# Binder mutants against Legionella single-stranded DNA-binding protein

The target is single-stranded DNA-binding protein from Legionella.

Target sequence: MTASLNRVQLIGNLGADPKSIAGKDGQSFVTATLATNESFKQNDEWQTRVEWHQLVLFGKLTKIAEYLKKGSQVYLEGKLRSNQWTDNEGKTRQALSIVVSHIQLLNSSKSADESSNKTAEEHMAQMREILQPDSEEIPY

Starting binder: SSEEMREVIAEAEEVQEALKEKMREIAEEIGDPEEAEDVIAPYALYDFVSMNLTNYLENFIRIGQTDEALIQNALELQRLAIRQSRELLQ

This is the structural model for those sequences.
């Protein structure tokens, strides 16, 4: 029995068409992005926060990715994987991804986030945090 | 401007192809996809960021976006992603 548990379950919408990367002997993997929304109440008004997740699919799961496109709603299970490296400037950088173990297309698309400047601003803020870490401290 | 956005999109696509080729080379060399994923994670991260920023820039051109602060934010981030990607590929 292992002493730890690393499991993620998400329902969300793909942010772009998945990208297939072909390897040796037809082995390939797929990268994708997933948006999840969280509603919360602030000043008696409902707000939405969007969280973006990087996905990686291996093996048999890459065939299912052929049916996925921008906006596809999926249910997935997987595990978190963290990688750290030091860039040419000596700064510690970190990538979080979800290694998908199960994914299922749910036959719907979320259209509201595709047209919102506010959603774009929030997504770009997340991208900026990825690109501009300041130190070894963990960002929020 | 639309011309500036198209120029940055083209530069980003060139870098994205280089990142994809590097990940493919690593996947071929290591063989085991799960073992290879640990090595390719930085490349996949920059491809992820650059692809999403390209999607925003393409949409801004298509809809005629007029929010200059939003456009400049996307351009700045894409240039940063391009620069960091090139450093990683060295």
């Amino acid at each position: 029995m292992t002493a730890s548990l690393n499991r993620v379950q998400l329902i969300g919408n793909l942010g772009a068409d998945p990208k297939s990367i072909a390897g040796k002997d037809g082995q390939s993997f797929v990268t994708a992005t997933l948006a999840t929304n969280e509603s919360f109440k602030q000043n008696d008004e409902w707000q939405t926060r969007v969280e973006w997740h990087q996905l990686v699919l291996f093996g048999k799961l890459t065939k299912i990715a052929e049916y996925l496109k921008k906006g596809s709603q999926v249910y997935l299970e997987g595990k978190l994987r963290s990688n750290q490296w030091t860039d040419n400037e000596g700064k510690t950088r970190q990538a979080l991804s979800i290694v998908v173990s199960h994914i299922q297309l749910l036959n719907s698309s979320k259209s509201a986030d595709e047209s919102s400047n506010k959603t774009a601003e929030e997504h770009m803020a997340q991208m900026r945090e990825i690109l501009q870490p300041d130190s070894e401290e963990i960002p929020y | 401007s639309s011309e500036e956005m198209r120029e940055v999109i083209a530069e980003a696509e060139e870098v994205q192809e280089a990142l994809k080729e590097k990940m493919r080379e690593i996947a071929e060399e290591i063989g085991d996809p799960e073992e290879a994923e640990d090595v390719i994670a930085p490349y996949a991260l920059y491809d992820f960021v650059s692809m999403n920023l390209t999607n925003y820039l393409e949409n801004f051109i298509r809809i005629g976006q007029t929010d200059e602060a939003l456009i400049q934010n996307a351009l700045e981030l894409q240039r940063l992603a391009i620069r960091q990607s090139r450093e990683l590929l060295q």

All structures and binding effects here are computed predictions, not experimental findings.

## L70D

Is binding better after L70D, or not? It is predicted to be far worse. In the starting binder, Leu70 on helix 3 rests against target Asn117, Glu121 and Met124. The mutant cannot be placed reliably on the target, plausibly because aspartate removes a hydrophobic contact and brings negative charge near Glu121.

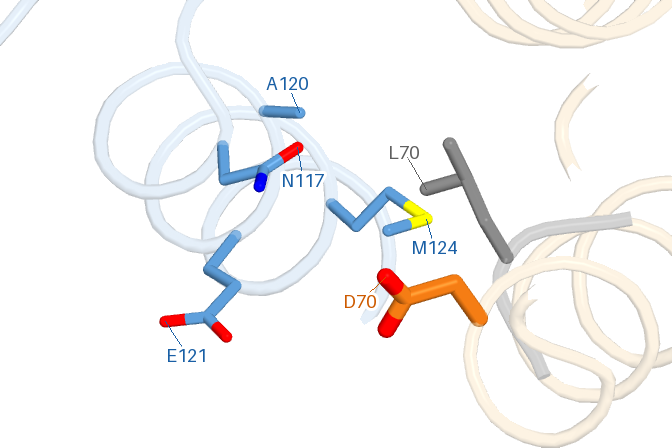
L70D, with the old side chain gray, the new one orange, and target Asn117, Ala120, Glu121 and Met124 blue. Here and below, any dashes link polar atoms that lie close in one sampled model; only those that persist from model to model count as bonds in the text.

## E28W/F60I

With E28W/F60I, would you expect a stronger or weaker binder? Weaker, by prediction. Trp28 on binder helix 1 touches target Gly23 and Lys24, as glutamate does. On helix 2, Ile60 loses phenylalanine's contact with target Met124, and binder Tyr56 lets go of target His123. These losses may explain the drop, though neither swap is tested alone.

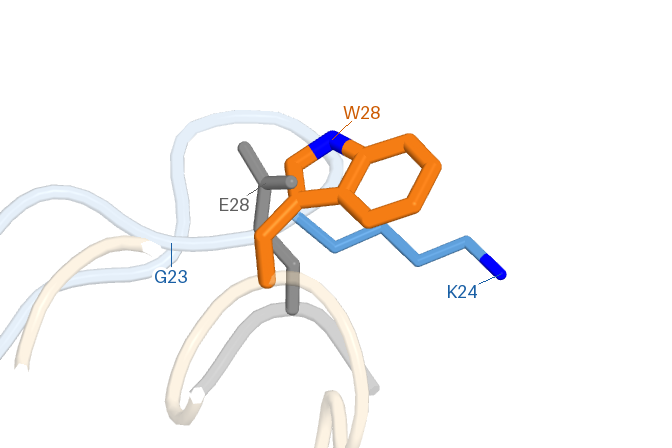
E28W beside target Gly23 and Lys24.

## A27L

Does A27L strengthen binding to the target? Yes, predicted binding is stronger, and this mutant becomes the parent sequence. Ala27 on binder helix 1 touches target Phe29, whereas leucine reaches Gln27 and Ser28. Binder Glu28 also gains a hydrogen bond to the backbone of target Lys24. The longer side chain probably fits more snugly against this target strand.

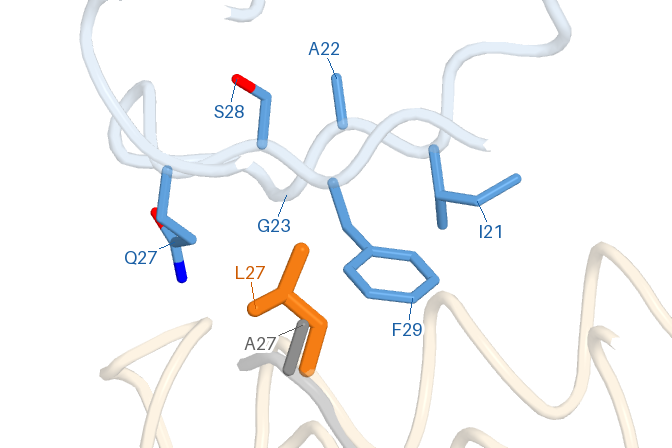
A27L with target Gln27, Ser28, Phe29 and nearby residues.

## L27H/N59S

Does L27H/N59S turn this into a better or a worse binder? A far worse one, as modelled. The binder shifts, and His27 trades leucine's contacts for a hydrogen bond to target Glu77. Ser59 on helix 2 bonds to target Asp113, where asparagine has no steady partner, but binder Lys20 and Met23 leave target Ile21. The new polar contacts apparently cannot replace the lost packing.

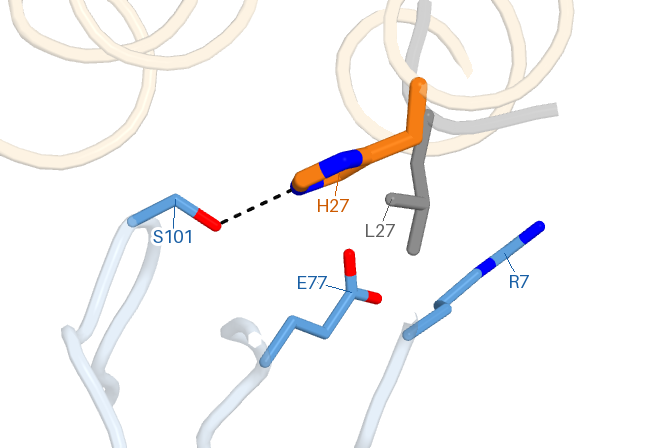
L27H with target Arg7, Glu77 and Ser101, the old binder overlaid on the new pose.

## E28P/I63F

Does E28P/I63F make this a better binder? No, it is predicted to be far worse. In the parent sequence, Glu28 contacts target Gly23 and Lys24, while Ile63 on helix 2 has no consistent partner. The mutant yields no trustworthy bound arrangement. Proline may disturb helix 1, but its effect cannot be separated from that of the bulkier Phe63.

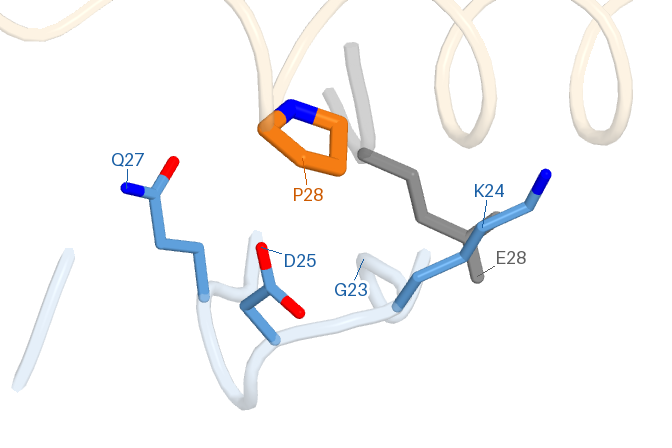
E28P near target Gly23, Lys24, Asp25 and Gln27.

## G31T

Is binding better after G31T, or not? Computed binding is worse. Either residue in this binder loop only grazes target Gln27, but binder Leu27 loses target Ser28, and binder Glu28 loses Gly23 and its hydrogen bond to Lys24. Glycine may permit a turn that the branched threonine strains.

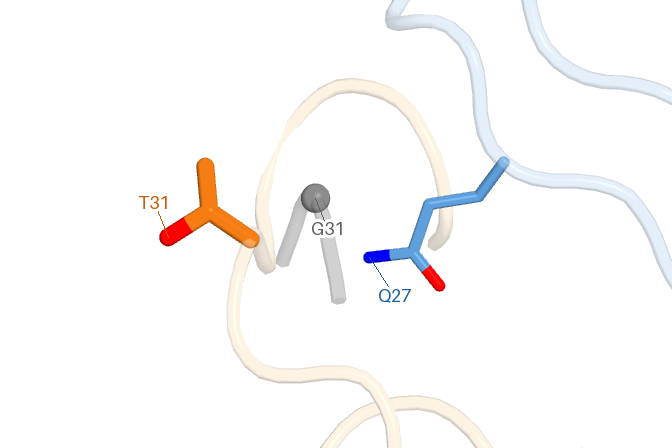
G31T beside target Gln27.

## Q84E

Would you call the Q84E mutant a stronger or weaker binder? Much weaker, according to the prediction. Gln84 on binder helix 3 hydrogen-bonds to target Arg93 and the Leu131 backbone. Glutamate scarcely reaches either, despite arginine's opposite charge. A likely reason is that an amide can donate a hydrogen bond to a backbone carbonyl, while a carboxylate cannot.

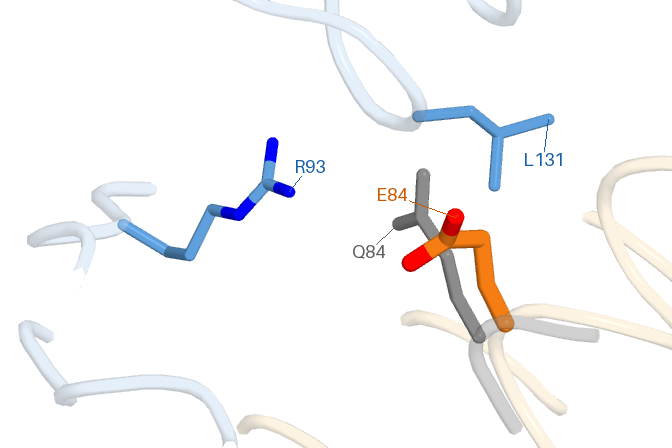
Q84E with target Arg93 and Leu131.

## R24E/E37Y

Does R24E/E37Y strengthen binding? Yes, modelled binding improves, and both swaps join the parent sequence. Glu24 on binder helix 1 settles against target Ile21 and Ala22, which arginine only brushes. Tyr37 on helix 2 gives up glutamate's salt bridge to target Arg81, but keeps Phe58 and adds Phe29 and Val56. An aromatic ring plausibly suits that hydrophobic patch, although either swap could supply the gain.

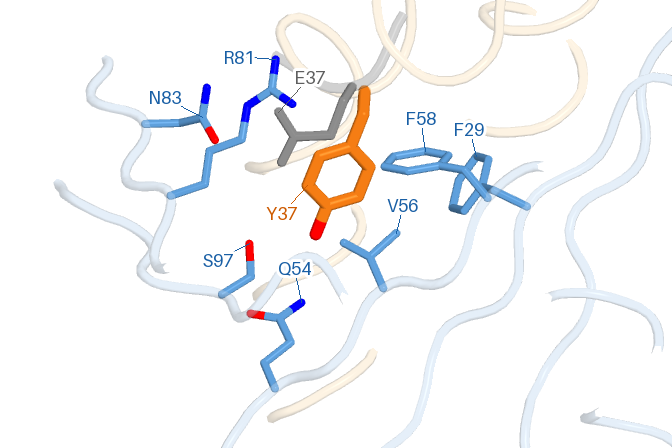
E37Y among target residues including Phe29, Val56, Phe58 and Arg81.

## K20L/E28R

Does K20L/E28R give a better or a worse binder? Neither; predicted binding stays comparable. On binder helix 1, Leu20 makes less contact with target Ile21 than lysine does, and Arg28 leans on target Gly23 instead of Lys24. Binder Leu27 picks up Ile21, perhaps compensating. Neither swap is kept.

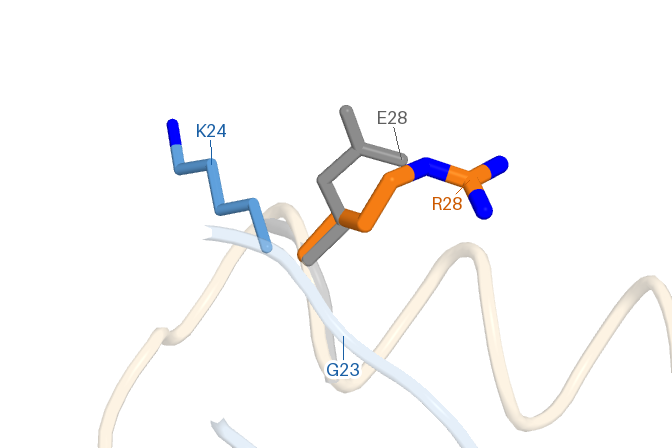
E28R next to target Gly23 and Lys24.

## F48M/Y56V

Does F48M/Y56V make this a better binder? Yes, it is predicted to, and both helix 2 swaps enter the parent sequence. Met48 keeps phenylalanine's contacts with target Thr33 and Gln54 but drops His53. Val56 still meets target His123 and Met124, without tyrosine's Ala120 contact or hydrogen bond to His123. Smaller side chains may let the helix seat more comfortably, though the local contacts alone do not explain the gain.

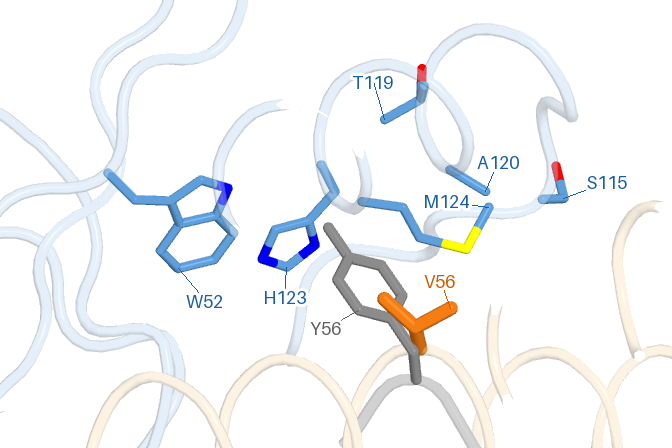
Y56V with target Ala120, His123, Met124 and surrounding residues.

## A41G/L70S

Is binding better after A41G/L70S, or not? It is expected to be worse. Gly41 on binder helix 2 all but loses alanine's contact with target Asn83. Ser70 hydrogen-bonds to target Glu121 but forfeits leucine's packing against Asn117, Glu121 and Met124. Together with L70D, this suggests that position 70 needs hydrophobic bulk, though glycine may also loosen its own helix.

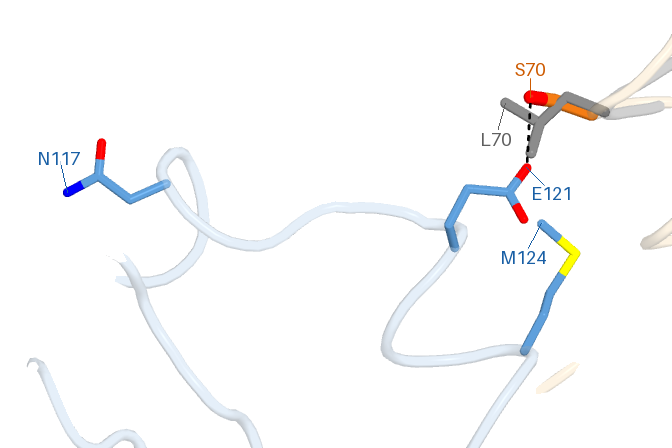
L70S facing target Asn117, Glu121 and Met124.

## Q65S

With Q65S, would you expect a stronger or weaker binder? Neither; computed binding is much as before, and the parent sequence stands. Gln65, in a binder loop, hydrogen-bonds to target Asn117, which the shorter serine hardly reaches. That bond may be dispensable, or offset by new contacts such as binder Asn52 against target Trp52.

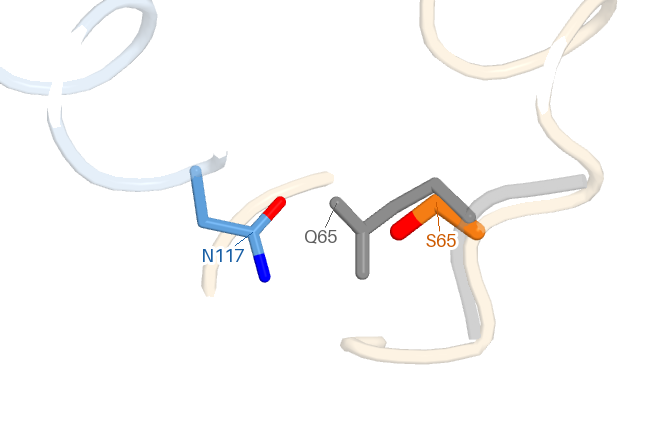
Q65S beside target Asn117.

## N52L/E87L

Does N52L/E87L strengthen binding? No, predicted binding stays about the same, and neither swap is retained. Leu52 on binder helix 2 keeps target Met127 and exchanges asparagine's hydrogen bond to His123 for contact with Trp52. Leu87 on helix 3 preserves a backbone hydrogen bond to target Asn88 and adds contact with Glu89. The gains and losses seem to cancel.

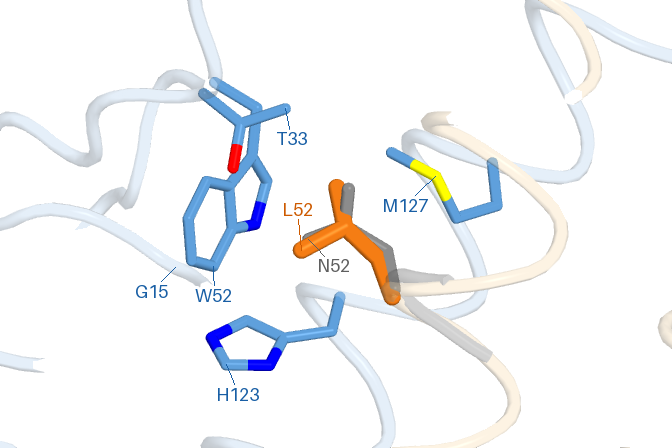
N52L among target residues including Trp52, His123 and Met127.

## A41N/D47Q

Does A41N/D47Q produce a better or a worse binder? A far worse one, by prediction. On binder helix 2, Asn41 keeps alanine's contact with target Asn83 and adds hydrogen bonds to Asn83 and Ser97, while binder Tyr37 loses its own bond to Ser97. Neutral Gln47 gives up aspartate's salt bridge to target Lys19. The lost charge pair, crowding at position 41, or both could be responsible.

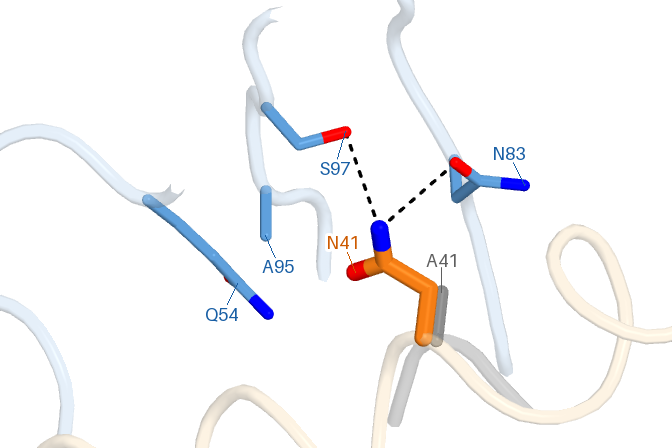
A41N with target Gln54, Asn83, Ala95 and Ser97.

## F60L/L77F

Does F60L/L77F make this a better binder? No, modelled binding is essentially unchanged, so the parent sequence remains. Binder Leu60 nearly loses phenylalanine's contact with target Ala120. Phe77 on helix 3 adds target Leu131 to leucine's partners, Met124 and Arg128, while binder Leu70 slips off Met124. Packing appears to be redistributed without net benefit.

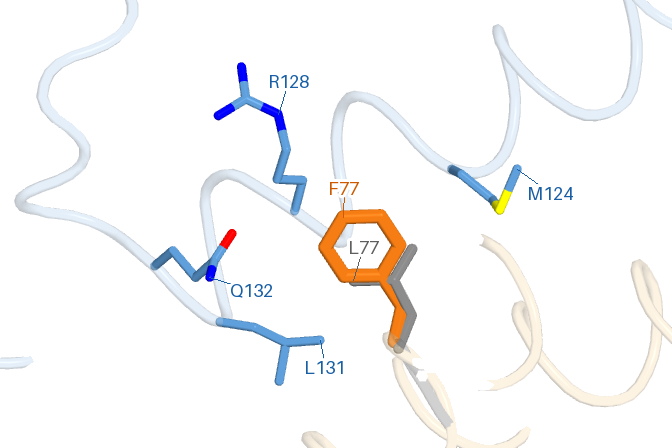
L77F against target Met124, Arg128, Leu131 and Gln132.

## L27F

Is binding better after L27F, or not? It is predicted to be about equal, and leucine stays. Binder Leu27 already touches target Ile21, Ala22, Gly23, Ser28 and Phe29. Phenylalanine adds target Gln27, but binder Pro33 loses Gln27, Ser28 and Phe29, so the ring may simply take over its neighbour's share of the surface.

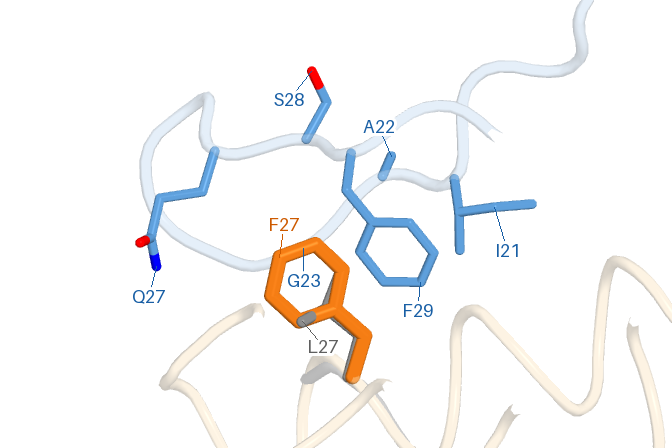
L27F with target Ile21, Ala22, Gly23, Gln27, Ser28 and Phe29.

## What the predictions favor

The best-ranked design carries R24E/A27L/E37Y/F48M/Y56V and is predicted to bind far better than the starting binder.

Its sequence: SSEEMREVIAEAEEVQEALKEKMEEILEEIGDPEEAYDVIAPYALYDMVSMNLTNVLENFIRIGQTDEALIQNALELQRLAIRQSRELLQ

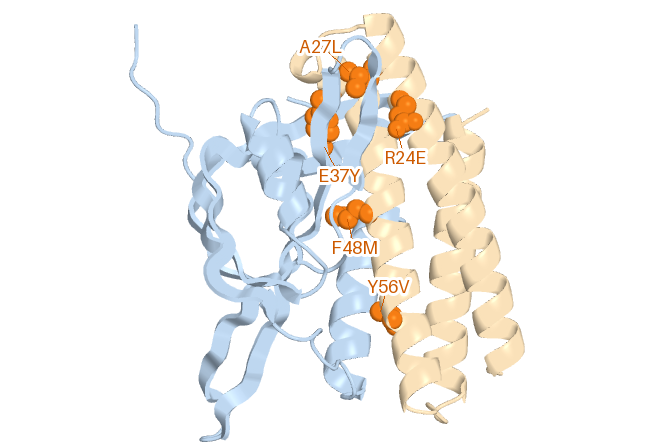
The whole final complex, with the target pale blue, the binder pale orange and side chains that differ from the start as orange spheres.

Along the target's strands, the predictions favor a large hydrophobic side chain, leucine or phenylalanine, at binder position 27. They also favor Tyr37 over target Phe29, Val56 and Phe58, tested together with binder Glu24. Binder Met48 and Val56 are jointly preferred to the aromatics they replace. Against the target helix bearing Met124, Met127 and Leu131, the favored surface is largely nonpolar, including binder Val49, Val56, Leu70 and Leu77.

Two polar features look worth preserving: binder Gln84 bonded to the target Leu131 backbone, and binder Asp47 paired with target Lys19, though the latter is only changed alongside Ala41. Binder positions 52, 65 and 87 appear more tolerant.

In the binder, the predictions argue against negative charge at 70 or 84 and threonine in place of Gly31. With less certainty, since the evidence comes from paired swaps, they also disfavor histidine at 27, proline at 28, serine at 70, and glycine or asparagine at 41.